# Designing a small binder for a mixed surface on GDP-mannose pyrophosphatase

This site on GDP-mannose pyrophosphatase, from an Acidobacteriota bacterium, mixes leucines and alanines with a histidine, charged side chains and loop backbone. Covering nonpolar groups is generally favorable, while burying polar groups without partners is costly, so a binder must balance the two in a small area.

Target sequence: MSPEGPTHNIVSWQASDPETLAETKVFSLHRKWVTSSNDPSRCGEFVYLDAPDWVNVIALTADDCVVLIEQFRHGIEEVTLEIPGGSVDPGEAPLHGGLRELREETGYDGADACIIGVVAPNPAIINNRCHTVLVRGAAAVGAPQLQGYEDIHTKLVPLADVPDLIRSGTICHSLVIAAFHHFDLRRDP

Starting design, a 66-residue minibinder: MDKRSVLEYLGYSDEQIEDILKDVKSKEELREFVKKQFKEDGLYDPENPIQKKRYEKALKKVEEIN

Predicted complex (target, then binder):
Amino acid sequence: MSPEGPTHNIVSWQASDPETLAETKVFSLHRKWVTSSNDPSRCGEFVYLDAPDWVNVIALTADDCVVLIEQFRHGIEEVTLEIPGGSVDPGEAPLHGGLRELREETGYDGADACIIGVVAPNPAIINNRCHTVLVRGAAAVGAPQLQGYEDIHTKLVPLADVPDLIRSGTICHSLVIAAFHHFDLRRDP
Amino acid sequence: MDKRSVLEYLGYSDEQIEDILKDVKSKEELREFVKKQFKEDGLYDPENPIQKKRYEKALKKVEEIN
Repeated sequence: MSPEGPTHNIVSWQASDPETLAETKVFSLHRKWVTSSNDPSRCGEFVYLDAPDWVNVIALTADDCVVLIEQFRHGIEEVTLEIPGGSVDPGEAPLHGGLRELREETGYDGADACIIGVVAPNPAIINNRCHTVLVRGAAAVGAPQLQGYEDIHTKLVPLADVPDLIRSGTICHSLVIAAFHHFDLRRDP
Repeated sequence: MDKRSVLEYLGYSDEQIEDILKDVKSKEELREFVKKQFKEDGLYDPENPIQKKRYEKALKKVEEIN
């Protein structure tokens, strides 16, 4: 029988049960021992973040504005322009998490909502997904209900301005850019 | 339409759906699950027309099973 195909495929590795190294309010740090299924001499420690799934929300008003937010992001120490979002609570549907975060951060809500995309934020080191919710017909239904230390300002911008905000780097958050990419793909048959 | 399709419409992940379907076996159980989850998630206020409309649409999807 002649050899067939490649010498190996990329396959999952064998992994130990994870050990928690540290816990924080927003994620925990884990390690596990991994062993290559293709070559057992390839083994070692793998360290990763365990976090809840995330959501973000593209909320469109009836006059084609998008609901954006500004806040100071401690990680890069800058004020960013983003879409609303946050963590999915335990047992919560990602769609519901998106609606909750939109309402809490901006006071906006809408009856027409769906998931339009799911990404892995950083599959090399974190085990979660980010779900993008599209809300159409969004309207202000009350004041924001900001949590804890949140300091968030709501801005409406025309949807048509978003490409230039991304191009210029004014919108710099990768998950926000990915959300708008999923949104744009829904419009291209 | 079946229970899985309704849970997908409601935005649950595949993993969540597998867990939910271990305990939710009938249309009636799904209806009660949906009602409970909307209340627990803070997504039903009968004085809020947007939330009311969304809740009624979700229950309508449940009633379309079978």

Every structure and outcome here is a computed prediction, with no experiment behind it.

At the start, binder F38, D41 and L43 gather around H96 on a target helix. Binder I50 and R54 meet the target's D109 to A111 loop, while Y12 and Q16 reach target A93 and E92, respectively. Each variant changes one binder residue and is compared with the parent, the best design up to that point.

## 1. R54->L

What happens when leucine replaces an arginine in the binder's fourth helix?

Result: The change is predicted to strengthen binding greatly, and this variant becomes the parent. R54 lay against target L99, formed a salt bridge with D109 and hydrogen-bonded to the G110 backbone. Leucine gives up those polar links and nestles against L99 and A111.

The binder also settles into a new position. Its Y9 meets target L95, its L10 forms a backbone-to-backbone hydrogen bond with L95, and its Q37 bonds to the target's G91 backbone, while Q16 releases E92. The gain probably reflects both the nonpolar fit and this reseating.

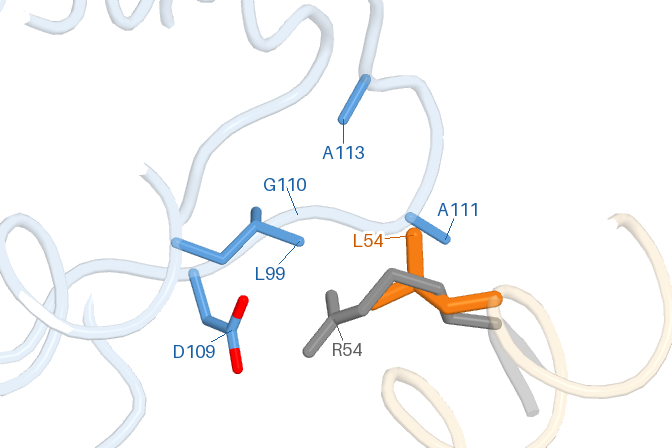
R54->L near target L99, D109, G110 and A111, with the old side chain gray, the new one orange and target residues blue. Only one of the repeated predictions is pictured each time, with dashes for its possible hydrogen bonds; the text counts only contacts that most of the models share.

## 2. L43->A

What does shortening this loop leucine do?

Result: Predicted binding is essentially unchanged, and the parent stays. Alanine touches target H96 as leucine did, and binder D41 is no longer close to the negative charge of target E92. Leucine's extra carbons seem to add little, or their loss is offset by reduced repulsion.

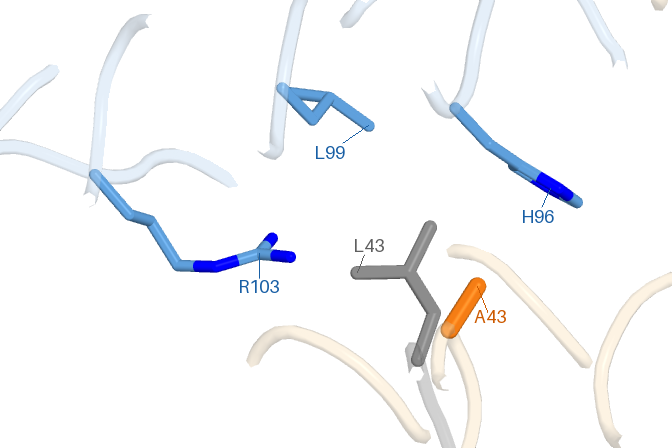
L43->A beside target H96, L99 and R103.

## 3. K53->W

How does tryptophan fare in place of a fourth-helix lysine?

Result: This variant is a much poorer predicted binder and is dropped. K53 rests against target A111, but with tryptophan the complex cannot be placed reliably. A rigid double ring may not fit where a slender, flexible chain does.

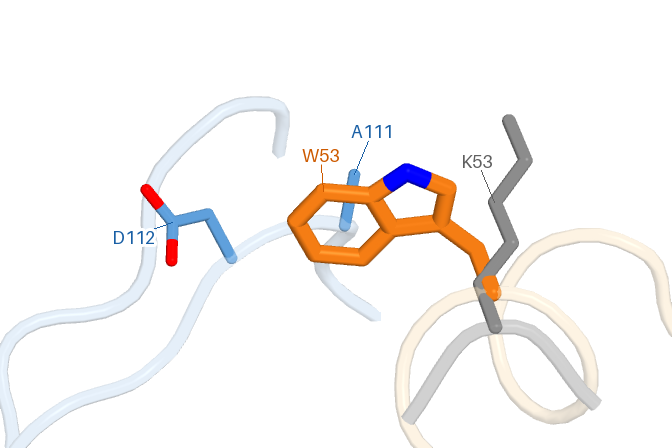
K53->W near target A111 and D112.

## 4. F38->M

Can methionine stand in for phenylalanine in the third helix?

Result: Predicted binding weakens sharply, so F38 stays. Both side chains contact target H96, and the contacts alone do not explain the drop. A flat ring may support the histidine, or the binder's own fold, better than a flexible chain.

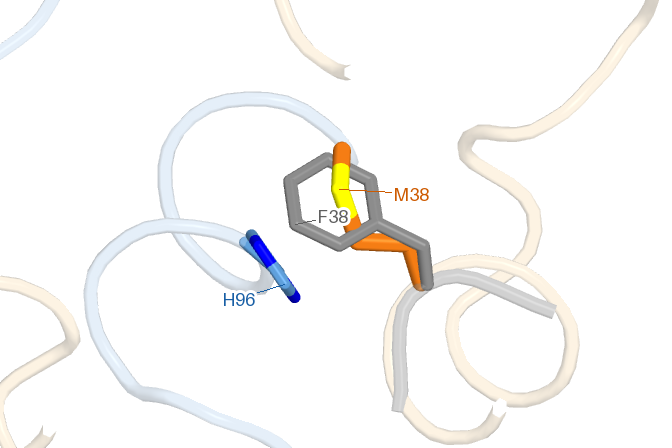
F38->M next to target H96.

## 5. Q37->E

What follows from turning this third-helix amide into an acid?

Result: The change is predicted to weaken binding greatly and is discarded. Q37 hydrogen-bonds to the target's G91 backbone, whereas glutamate only grazes G91, A93 and H96. It cannot donate a hydrogen bond as an amide does, and its charge may be unwelcome near target E92. A new salt bridge between binder K57 and target D112 does not compensate.

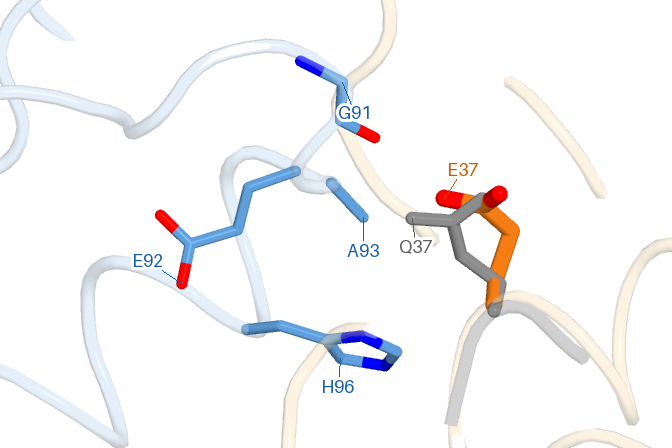
Q37->E by target G91, E92, A93 and H96.

## 6. L54->K

What if position 54 carries a positive charge again, this time as lysine?

Result: The variant is a far poorer predicted binder, and L54 is retained. Leucine's contacts with target L99 and A111 give way to an uncertain binding arrangement. Since leucine outranks both arginine and lysine, this spot appears to prefer a nonpolar side chain, despite the nearby target D109.

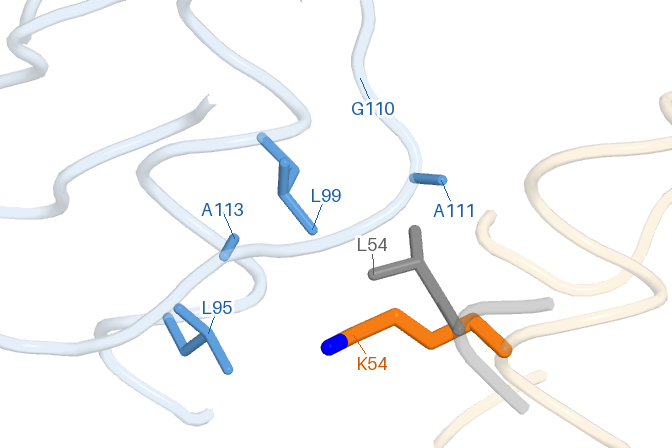
L54->K among target L95, L99, G110 and A111.

## 7. G11->P

How does the loop after the first helix respond to proline?

Result: Predicted binding becomes much weaker, and the change is set aside. G11 only brushes target P94, I115 and H131, yet the proline variant yields no dependable complex. Glycine permits backbone angles that proline forbids, and these may position the neighboring binder residues L10 and Y12.

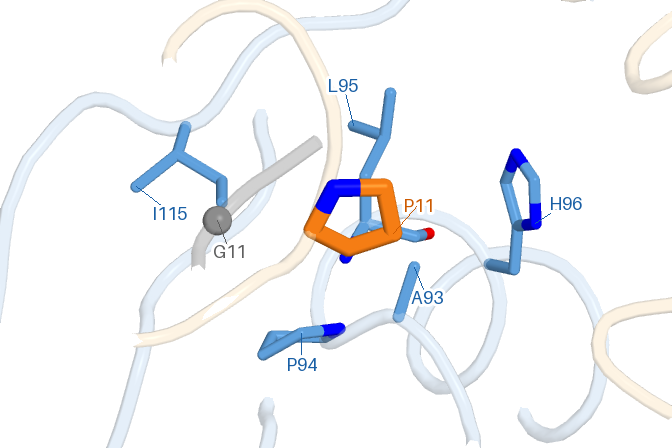
G11->P, overlaid on the parent's pose, near target P94, L95 and I115.

## 8. L43->Q

What does a polar side chain of similar size do at position 43?

Result: It is predicted to weaken binding severely, so the parent stands. Leucine contacts target H96, while glutamine leaves the binder without a reliable placement. Alanine was tolerated, so the likely problem is the added amide, which could be costly to bury without a partner.

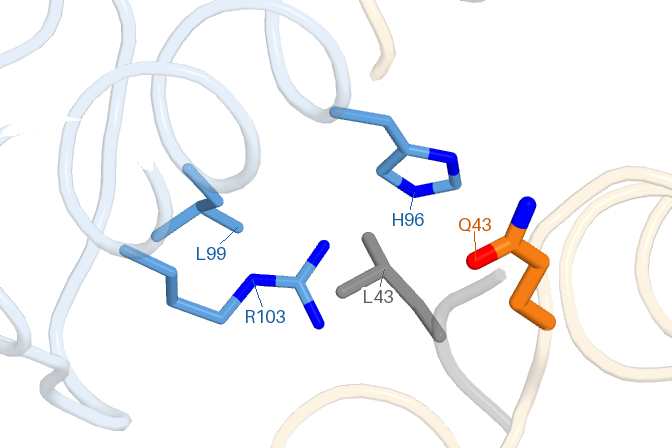
L43->Q, superimposed on the parent's pose, beside target H96, L99 and R103.

## 9. F38->Y

What comes of adding a hydroxyl to the ring at position 38?

Result: This is a poorer predicted binder and is not kept. Tyrosine preserves the contact with target H96 and adds a hydrogen bond to it. Elsewhere, binder Q16 regains the target's E92 backbone, but Y9 and L10 lose target L95, and Q37 loses G91. Accommodating the hydroxyl seems to undo contacts that arrived with R54->L.

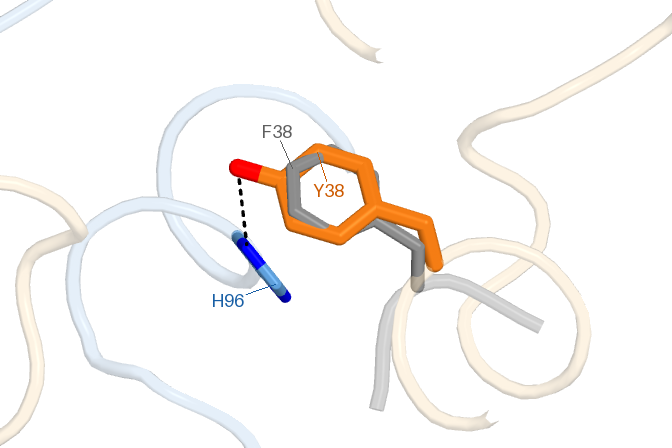
F38->Y next to target H96.

## 10. D41->P

What happens when proline replaces the aspartate ending the third helix?

Result: A large loss of binding is predicted, and D41 remains. The aspartate sits near the like-charged target E92, but it also lies against E92 and H96 and hydrogen-bonds to H96 and the A93 backbone. With proline, no trustworthy complex emerges. Losing those bonds, distorting the helix, or both probably outweighs any relief from repulsion.

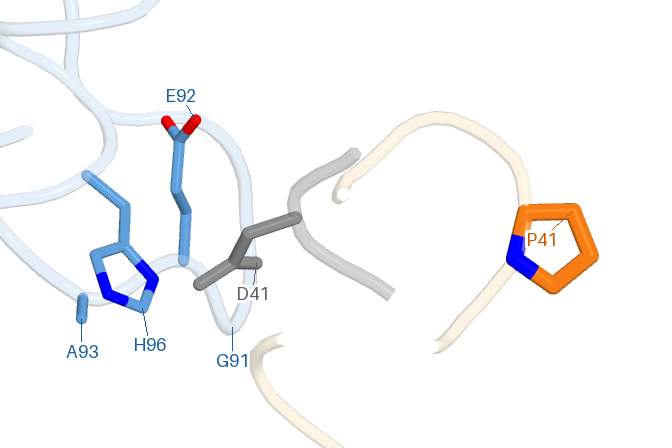
D41->P, laid over the parent's pose, near target G91, E92, A93 and H96.

## 11. F38->L

How does a branched nonpolar side chain compare with the ring at position 38?

Result: Leucine makes a much poorer predicted binder and is rejected. F38 leans on target H96, whereas the variant's position on the target is uncertain. With methionine and tyrosine also ranking lower, the position seems to need phenylalanine's particular shape as well as its nonpolar character.

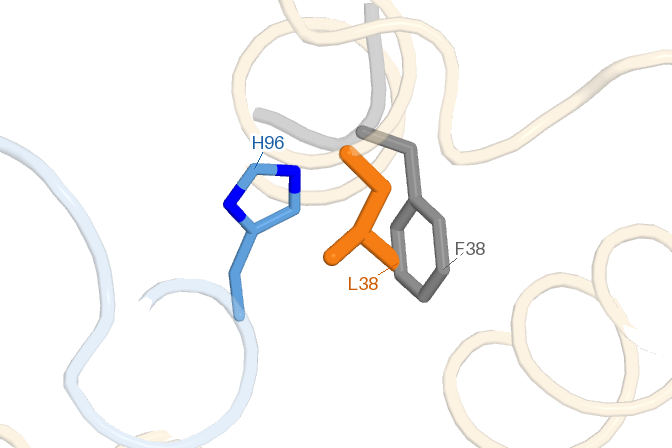
F38->L beside target H96.

## 12. Q37->L

What does a nonpolar side chain do at position 37?

Result: The change is predicted to weaken binding, so Q37 stays. L37 trades the bond to target G91 for contact with H96, including a hydrogen bond involving backbone. Binder Y9 gains a bond to the target's A113 backbone, and Y12 bonds to the G91 backbone and touches E92. However, binder D41 loses its E92 contact and its hydrogen bonds to A93 and H96. The new contacts appear to be worth less than those displaced.

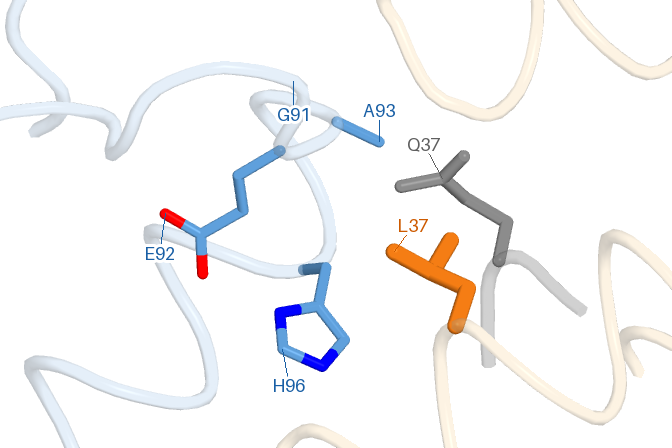
Q37->L by target G91, E92, A93 and H96.

## 13. Y12->E

How does glutamate fare in place of this loop tyrosine?

Result: Predicted binding falls steeply, and the parent is unchanged. Y12 covers target A93, while glutamate makes only glancing contact with A93 and P94. Binder Q37 now meets A93 and K57 pairs with target D112, without making up the loss. A charged group is probably a poor cover for this nonpolar spot, particularly beside target E92.

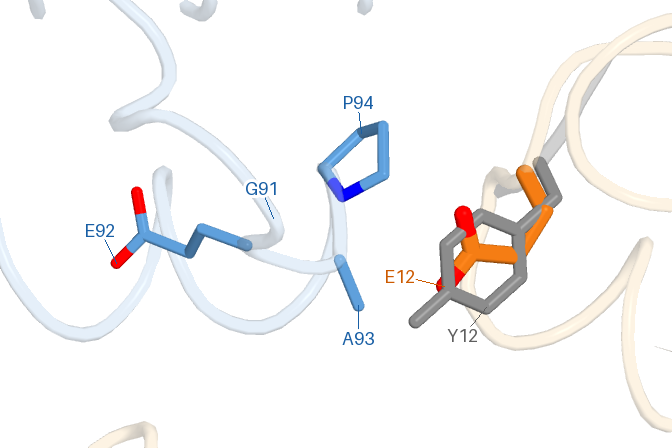
Y12->E near target G91, E92, A93 and P94.

## 14. L43->F

What does an aromatic ring do at position 43?

Result: This variant is a better predicted binder and becomes the parent. Leucine reached only target H96, whereas phenylalanine extends across H96, L99 and R100. Binder D41 also ceases to lie close to the charge of target E92. That happened with alanine too, without a net gain, so the ring's broader coverage is the likelier explanation.

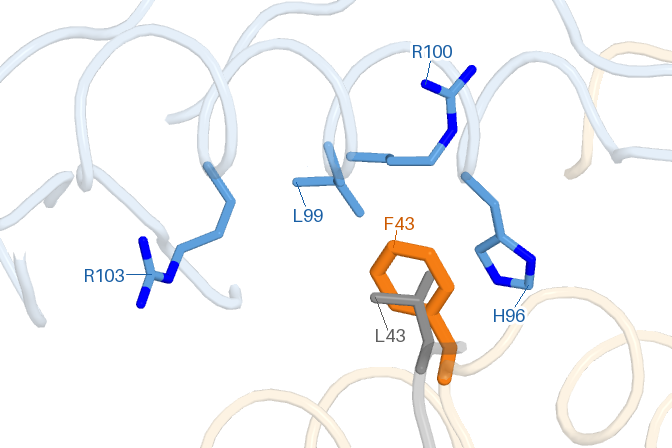
L43->F beside target H96, L99, R100 and R103.

## 15. G11->P

How does proline at position 11 fare with F43 present?

Result: It is again predicted to weaken binding greatly and is discarded. Glycine's light contact with target P94, I115 and H131 gives way to a complex that cannot be modelled with confidence. The suspected backbone restriction would apply whatever occupies position 43.

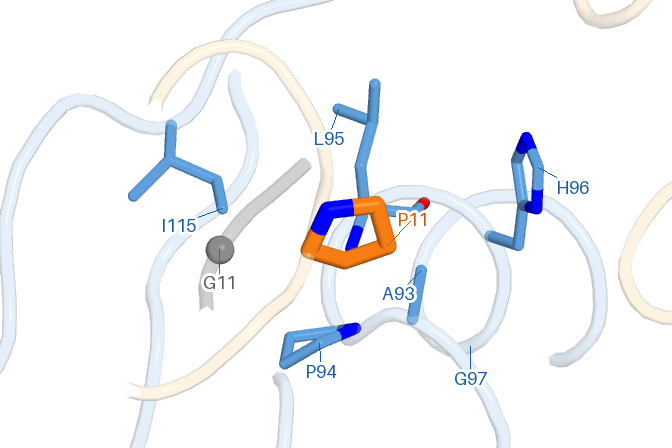
G11->P, overlaid on the parent's pose, near target P94, L95, H96 and I115.

## What this target wants from a binder

The best design carries R54->L + L43->F. It is a far better predicted binder than the start, and its interface is modelled with confidence.

Final sequence: MDKRSVLEYLGYSDEQIEDILKDVKSKEELREFVKKQFKEDGFYDPENPIQKKLYEKALKKVEEIN

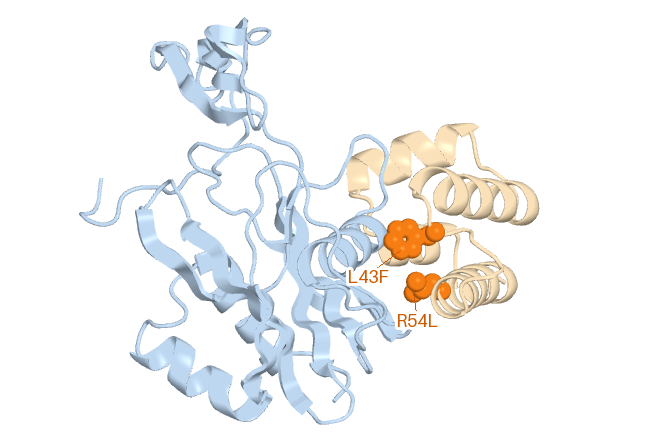
The whole final complex, with the target pale blue, the binder pale orange and the R54->L + L43->F side chains as orange spheres.

The predictions favor nonpolar coverage of the target's helix and adjoining loop: leucine at binder position 54 against L99 and A111, and phenylalanine at 38 against H96 and at 43 across H96, L99 and R100. Binder Y12 covers target A93, and slender K53 rests on A111. Binder Y9 and L10 engage target L95, and I50 lies along D109 to A111, though these binder positions were not varied.

Around the target's G91 to H96 stretch, the predictions favor keeping binder Q37 and D41 for their hydrogen bonds, and glycine at 11, probably for the loop's shape.

They disfavor positive charge at binder position 54, glutamate at 12 or 37, leucine at 37, glutamine at 43, tryptophan at 53, proline at 11 or 41, and every replacement tried for F38. In these models, an extra salt bridge or hydrogen bond is a poor trade when it comes at the expense of the surrounding fit.